The target is a putative tRNA (cytidine(34)-2'-O)-methyltransferase from Planctomycetia.

Target sequence: MDNEKSSDTSEPDVPSDSLADAAPCLQVDEPPVHVVLYQPEIPQNTGNIGRTCVAVGAKLWLVRPLGFKIDEHSVRRAGVDYWHMLNLQLVDSIDEVQQALPQRKFWYFSRFARRSLWEAPIDLGDAIVFGRESAGLPEEILDLDSPQAIRIPTTEQVRSLNLSNTAAIAVYEVLRQHGLLS

Starting minibinder sequence: NDYEGLTEEELENKLIAFYLFNGIDFPEFKEYLESKGVSKEVIAKAERLFKKMMKELEENVKNQ

Modelled complex:
Amino acid sequence: MDNEKSSDTSEPDVPSDSLADAAPCLQVDEPPVHVVLYQPEIPQNTGNIGRTCVAVGAKLWLVRPLGFKIDEHSVRRAGVDYWHMLNLQLVDSIDEVQQALPQRKFWYFSRFARRSLWEAPIDLGDAIVFGRESAGLPEEILDLDSPQAIRIPTTEQVRSLNLSNTAAIAVYEVLRQHGLLS
Amino acid sequence: NDYEGLTEEELENKLIAFYLFNGIDFPEFKEYLESKGVSKEVIAKAERLFKKMMKELEENVKNQ
């Protein structure tokens, strides 16, 4: 029984628009984007963001303190053996991430920002910073007048998306901007 | 194996990643490490770090 799941490489008979150039987002030599969670409070959101990071090769940074309530993360998830592939680092401040990424821009997510994610020219290897689920980013970190403050537009009936959905959309927009999705 | 020689920081990162993805307490993480042939010395270090992590999480919630 031939099963394509066991074959990494086949020689497809494709036209000149071969997908050979569509592989860069599967290469994990350098993260295409850094995801920074400032004092995250809900472990399920962080776990879902981690899964997104593994899928695209992004690096996940968690800024302490972590506000996880231990008894609220009791749901076991089957088939998640790739946890060891997560490129994760805990830090005590966003400054530590900036010191590790001195040549990169930092984009700060806030539902109150005026610039949409779609208008933000995010370079490969840049960082996107997300705040606490309950309170967002504090004022000493977030400057809403900065061109690097960004949001995802919603309808008037909803002010924000779940943090893990927001992060996934942001990560994939960076890939889209750089042609890594097609 | 991938767990011998890790710094405490690196081992803590592994513990957090495991917790976030699996929601499994330390006994299950310990069984995983044993299945990979990890030394008793490294497992004991992981247990101390896990207990420290749980205490810090409890204190963080109290302070918020």

All structures and outcomes here are computed by a structure prediction model, so real binding may differ.

What happens when the binder's first helix takes Ala17Val and Leu20Ile?

Prediction: The modelled interaction gets much weaker, and the variant cannot be placed reliably on the target. In the starting design, Leu20 rests against the target's Pro43, Thr46 and Phe68, while Ala17 grazes its Trp83, Leu86 and Leu88. Both replacements branch close to the backbone, which may crowd the interface or strain the helix. The starting design remains the current lead.

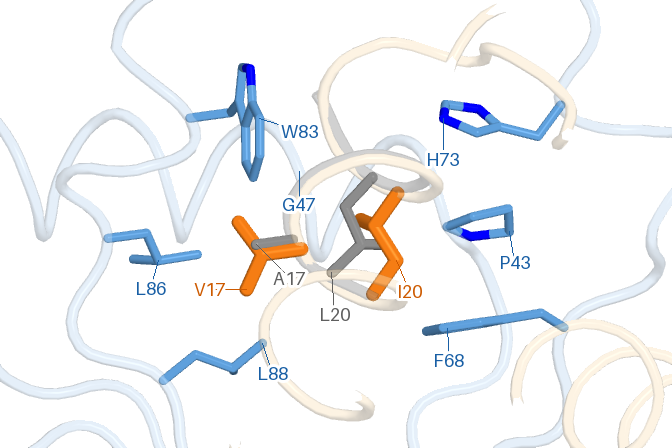
Leu20Ile and Ala17Val, overlaid on the earlier pose near target Pro43, Phe68, Trp83 and Leu86, with old side chains gray, new ones orange and target residues blue. The close-ups each come from a single predicted structure, whose polar contacts are dashed; only those that persist from model to model count as bonds in the text.

How about Asp2Glu near the N-terminus and Phe29Leu in the second helix?

Prediction: The modelled interface improves, and both substitutions are kept. Leu29 lies against the target's Trp83 just as phenylalanine did, so an aromatic ring seems unnecessary there. The longer Glu2 brushes target His84, where Asp2 had no lasting partner. Elsewhere, the binder's Asn13, Ile16 and Glu58 pick up contacts with the target's Gln89, Leu66 and Ile70, respectively.

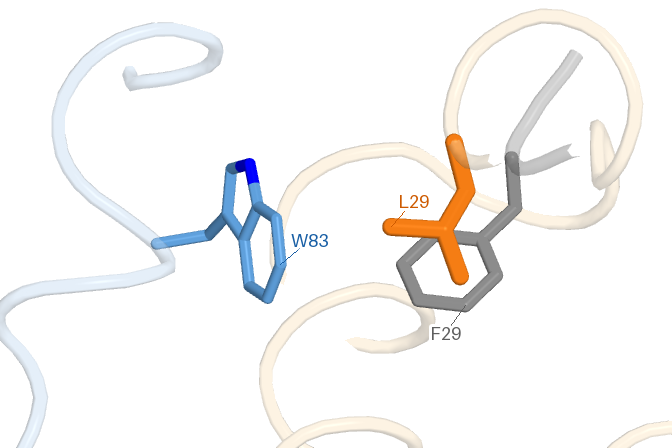
Phe29Leu beside target Trp83.

What do Ile16Met and Asn22Arg do in the first helix?

Prediction: Predicted affinity decreases sharply, with no dependable binding pose, so the current lead stands. Its Ile16 sits among the target's Leu66, Leu88 and Leu90, and its Asn22 touches target Val80. Flexible methionine may fill that leucine cluster less snugly, but this pair cannot separate its effect from the arginine's.

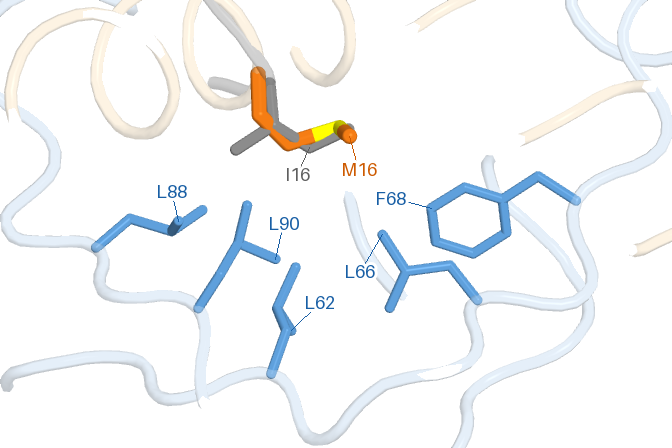
Ile16Met, overlaid on the earlier pose among target Leu66, Leu88 and Leu90.

Next, what comes of Phe21Ser in the first helix with Asn60Glu in the third?

Prediction: The modelled interface deteriorates badly, leaving the binder's position uncertain, and the pair is dropped. Phe21 nestles among the target's Gly50, Arg51, Gly79, Tyr82, Trp83 and Leu86, a pocket that serine would leave largely empty. Asn60 touches target Pro65 and hydrogen-bonds to the backbone of target Leu66, an arrangement that longer, charged glutamate may not reproduce.

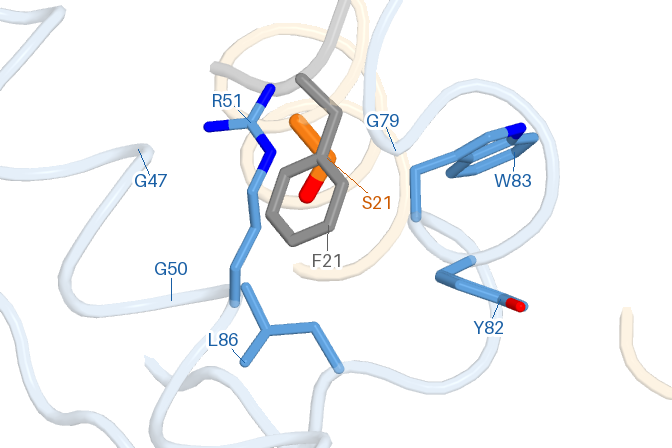
Phe21Ser, overlaid on the earlier pose near target Gly50, Arg51, Tyr82, Trp83 and Leu86.

How does the binder's C-terminal end respond to Asn60Asp and Gln64Thr?

Prediction: The modelled interaction becomes far weaker, and no convincing complex emerges. Gln64 only skims the target's Gly67, which makes position 60 the likelier cause. Aspartate has asparagine's shape but lacks its hydrogen-bond donor, which the link to target Leu66 may need. Neither substitution is kept.

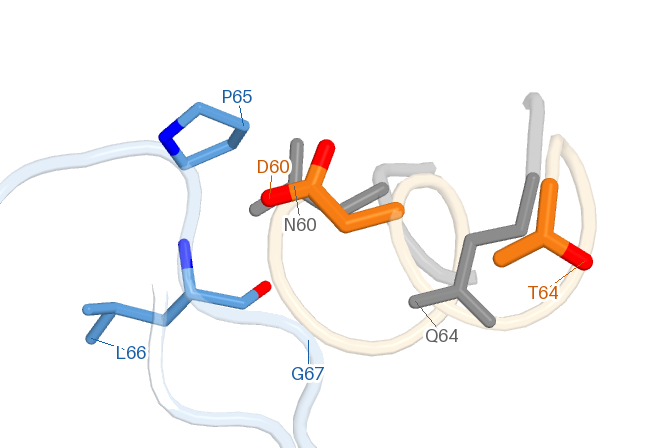
Asn60Asp and Gln64Thr beside target Pro65, Leu66 and Gly67.

What is the effect of Tyr19Phe and Tyr32Phe, each of which removes a hydroxyl group?

Prediction: Predicted affinity decreases steeply, the pose becomes unreliable, and the current lead is unchanged. Its Tyr19 meets the target's Phe68 and His73, hydrogen-bonding to the latter through its own backbone, while its Tyr32 leans on target Trp83. Neither hydroxyl has an evident partner on the target, so the contacts do not explain the loss.

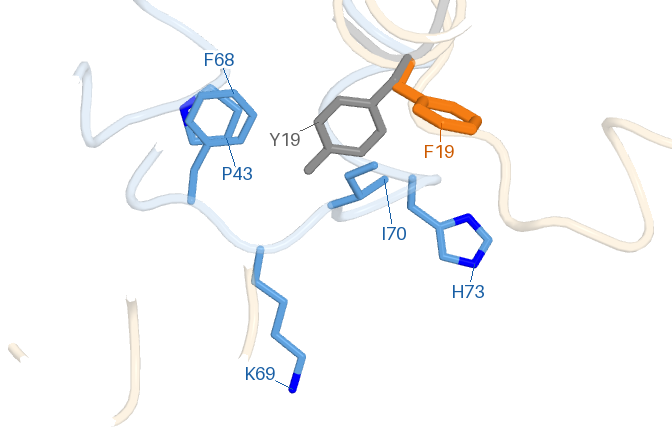
Tyr19Phe near target Pro43, Phe68, Ile70 and His73.

How does a variant with Asn13Phe and Leu29Glu fare?

Prediction: The modelled interface deteriorates severely, with no trustworthy placement, and the variant is set aside. Asn13 lies along the target's Leu88 and Gln89 and hydrogen-bonds to the backbone of its Leu90. A phenylalanine side chain cannot make such a bond, and Glu29 would put a charge where leucine covers target Trp83. Either could be costly.

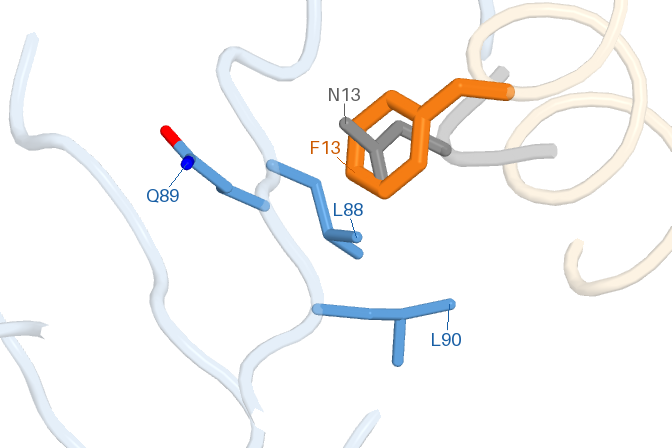
Asn13Phe, overlaid on the earlier pose beside target Leu88, Gln89 and Leu90.

And Phe18Met together with Asn60Thr?

Prediction: A much weaker modelled interaction results, again without a credible pose, and neither is adopted. Methionine removes the ring that Phe18 sets against the target's Trp83. Threonine can donate a hydrogen bond, but it may be too short to reach the backbone of target Leu66 as Asn60 does.

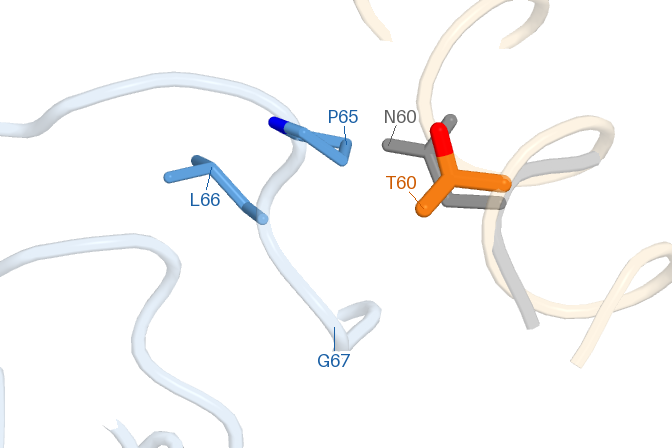
Asn60Thr beside target Pro65, Leu66 and Gly67.

What follows from Tyr3Phe in the N-terminal loop combined with Tyr19Phe?

Prediction: Predicted affinity increases, making this the current lead. Phe3 settles against the target's Trp83, which tyrosine only grazed. Phe19 keeps the old contacts and adds target Pro43 and Ile70, nonpolar neighbors that plausibly suit a ring without a hydroxyl. The binder's Glu2 gains a hydrogen bond to target His84, though its Ile16 loses target Leu66. Since Phe19 is accommodated here, Tyr32Phe becomes the main suspect in the earlier pairing.

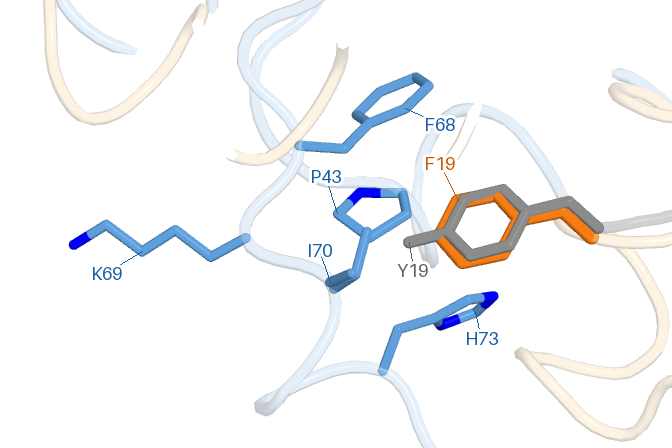
Tyr19Phe with target Pro43, Phe68, Ile70 and His73.

What about Glu8Asp in the first helix and Ile24Pro in the loop after it?

Prediction: The modelled interaction gets stronger, and both are carried forward. Position 8 has no lasting target contact before or after, and Pro24 gives up isoleucine's faint touch on target Ile70. The binder's Ile16 does regain target Leu66. Proline may stiffen the loop and help position the helices, but direct contacts at the substituted sites do not account for the gain.

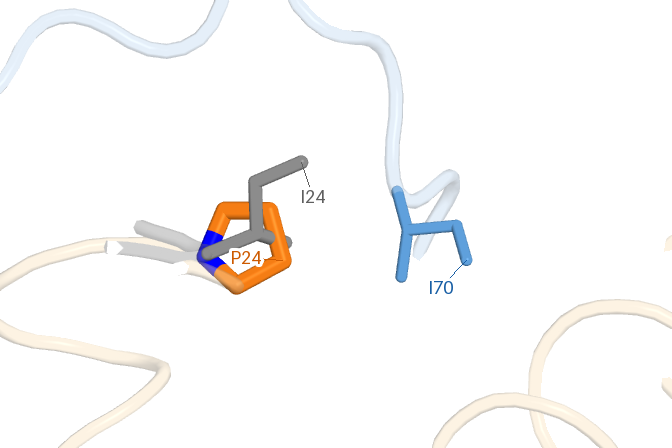
Ile24Pro near target Ile70.

How do the neighboring substitutions Phe21Tyr and Asn22Ile play out?

Prediction: The modelled interface deteriorates greatly, and no reliable pose is found, so the current lead stays. Tyrosine adds a hydroxyl to a ring enclosed by the target's Gly50, Arg51, Tyr82, Trp83 and Leu86, where it may lack room or a polar partner. Asn22 only brushes target Arg76, Val80 and Trp83, so isoleucine has less to disrupt.

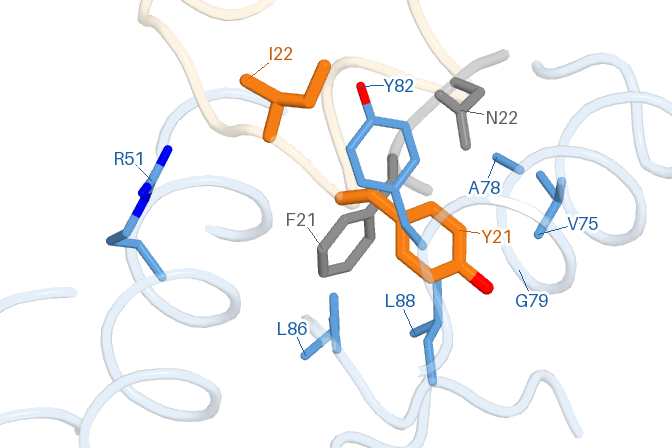
Phe21Tyr and Asn22Ile near target Arg51, Val75, Tyr82 and Leu86.

What does the binder make of Leu20Phe and Met54Glu?

Prediction: Predicted affinity decreases a great deal, and the pair is discarded. Phe20 keeps leucine's contacts and even reaches the target's Leu62 and Leu88, but the binder's Phe21 loses target Leu86 and its Asn13 shifts away from target Gln89. The larger ring may be displacing its neighbors. In the third helix, Glu54 still touches target Ile70, now setting a charge against a hydrophobic side chain.

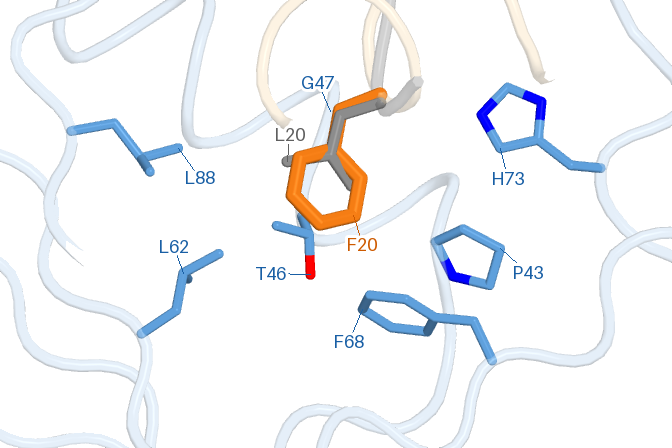
Leu20Phe among target Pro43, Thr46, Leu62, Phe68 and Leu88.

What happens when Asn22Arg is paired with Pro27Glu in the second helix?

Prediction: The modelled interface improves, giving a new current lead. Where asparagine made only glancing contacts, Arg22 hydrogen-bonds to the backbone of the target's Arg77 and Val80 and lies against its Trp83. Arginine's reach and hydrogen-bond donors seem well suited to that loop. Position 27 stays clear of the target, though Glu27 could help indirectly. The result also points to Ile16Met as the trouble in the earlier Arg22 variant, although the binder has changed since then.

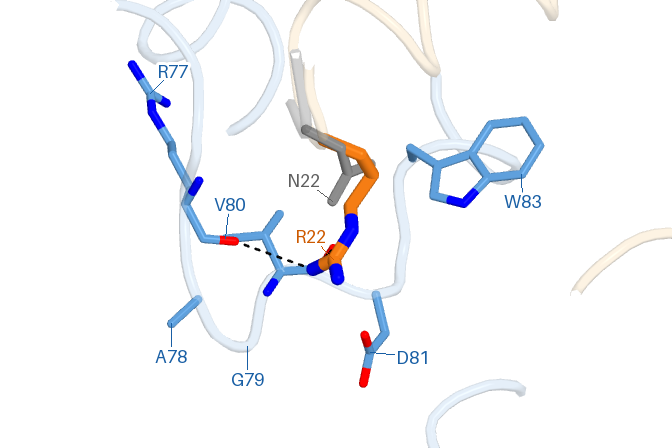
Asn22Arg beside the target loop from Arg77 to Asp81, with target Trp83.

Where do Asn13Asp and Leu57Tyr take the design?

Prediction: The modelled interaction gets far weaker, and neither is retained. Leu57 spans the target's Leu66, Phe68 and Ile70, whereas Tyr57 holds only Leu66, suggesting that the ring fits this hydrophobic patch poorly. Asp13 preserves the hydrogen bond to target Leu90 but loses target Leu88. The binder's Ile16 also parts from target Leu66.

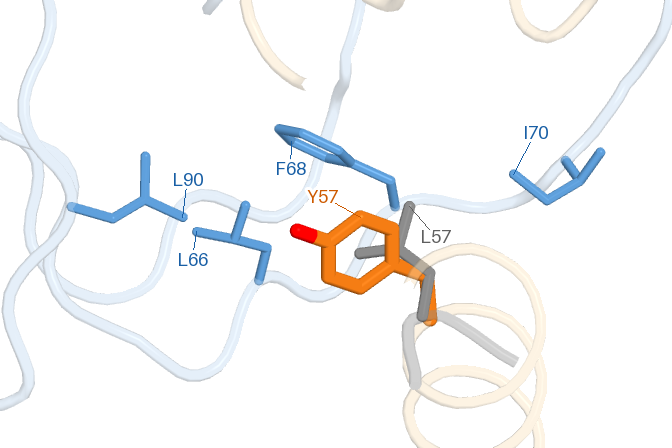
Leu57Tyr near target Leu66, Phe68, Ile70 and Leu90.

How does Phe21Tyr behave alongside Pro24Ala?

Prediction: There is a large decrease in predicted affinity, with the pose left in doubt, so the current lead holds. Its Pro24 now touches target Ile70, and alanine may loosen both that contact and the loop. Still, Tyr21 has accompanied a steep loss with different partners, suggesting that the pocket by target Gly47, Gly50 and Tyr82 disfavors the hydroxyl.

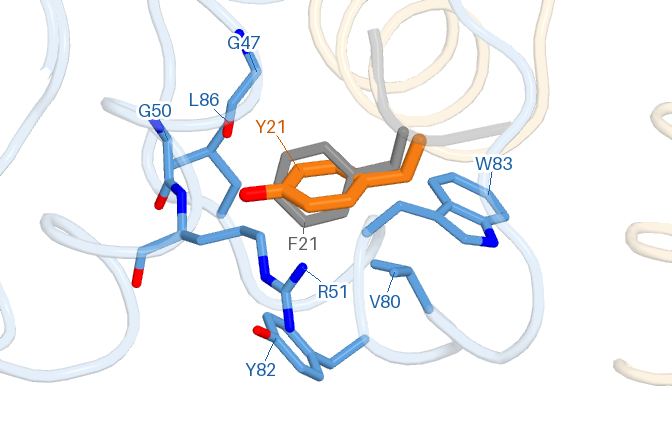
Phe21Tyr, overlaid on the earlier pose among target Gly47, Gly50, Arg51, Tyr82 and Trp83.

What is the result of Arg22Tyr with Asn60Leu?

Prediction: The modelled interface deteriorates markedly, and both are rejected. Tyr22 lies along the target's Arg77, Ala78, Gly79 and Trp83 and keeps the hydrogen bond to its Val80, but loses the one to Arg77. Leu60 still touches target Pro65, but the hydrogen bond to target Leu66 is gone. The binder's Ile16 and Phe21 also shed contacts, hinting at a wider shift in fit.

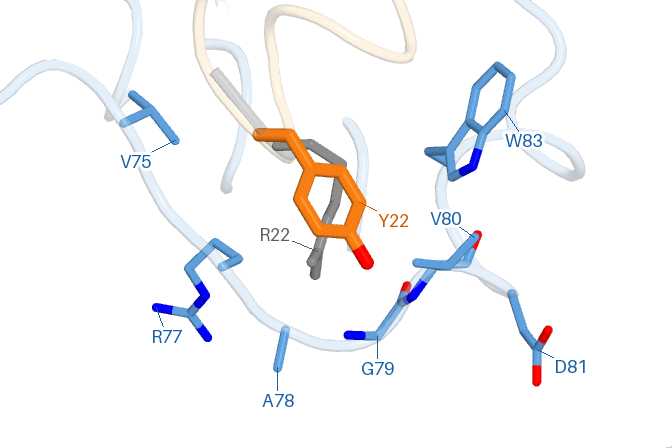
Arg22Tyr near target Arg77, Ala78, Gly79, Val80 and Trp83.

The best design overall carries Asp2Glu, Tyr3Phe, Glu8Asp, Tyr19Phe, Asn22Arg, Ile24Pro, Pro27Glu and Phe29Leu. Its modelled interaction is far stronger than the starting design's, and its interface is predicted with confidence.

Final sequence: NEFEGLTDEELENKLIAFFLFRGPDFEELKEYLESKGVSKEVIAKAERLFKKMMKELEENVKNQ

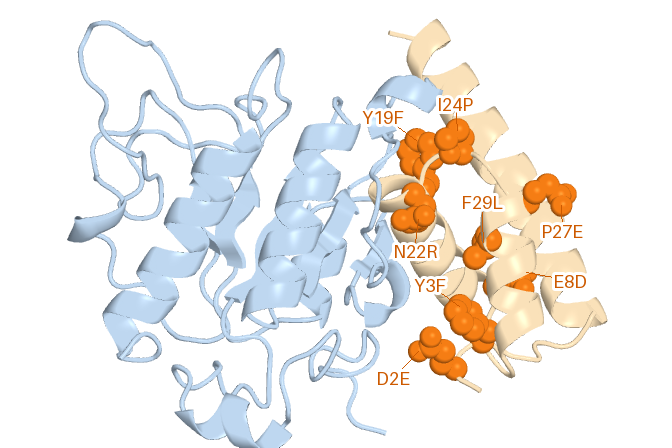
The final complex, with the target pale blue, the binder pale orange and side chains that differ from the start shown as orange spheres.

The predictions favor a well-fitted hydrophobic face on the binder's first helix. Phe21 fills the pocket by target Gly50, Arg51 and Tyr82, Leu20 meets target Pro43 and Thr46, Phe19 lies against target Phe68, and Ile16 and a small Ala17 face the target's leucines. Target Trp83 is best surrounded by aromatic and aliphatic side chains, here the binder's Phe3, Phe18, Leu29 and Tyr32. On the third helix, the binder's Met54 and Leu57 cover the patch around target Ile70.

Around this core, the predictions favor polar side chains that reach the target's backbone: the binder's Asn13 to Leu90, its Arg22 to Arg77 and Val80, and its Asn60 to Leu66. Proline appears to suit the binder's loop at position 24.

Because substitutions came in pairs, individual effects remain inferences. The clearest warnings are against replacing the binder's Phe21, Leu20 or Asn60, since every variant that did so had much lower predicted affinity. The predictions also discourage charges at binder positions 29 and 54, and bulkier rings where leucine already fits, even when those rings add contacts.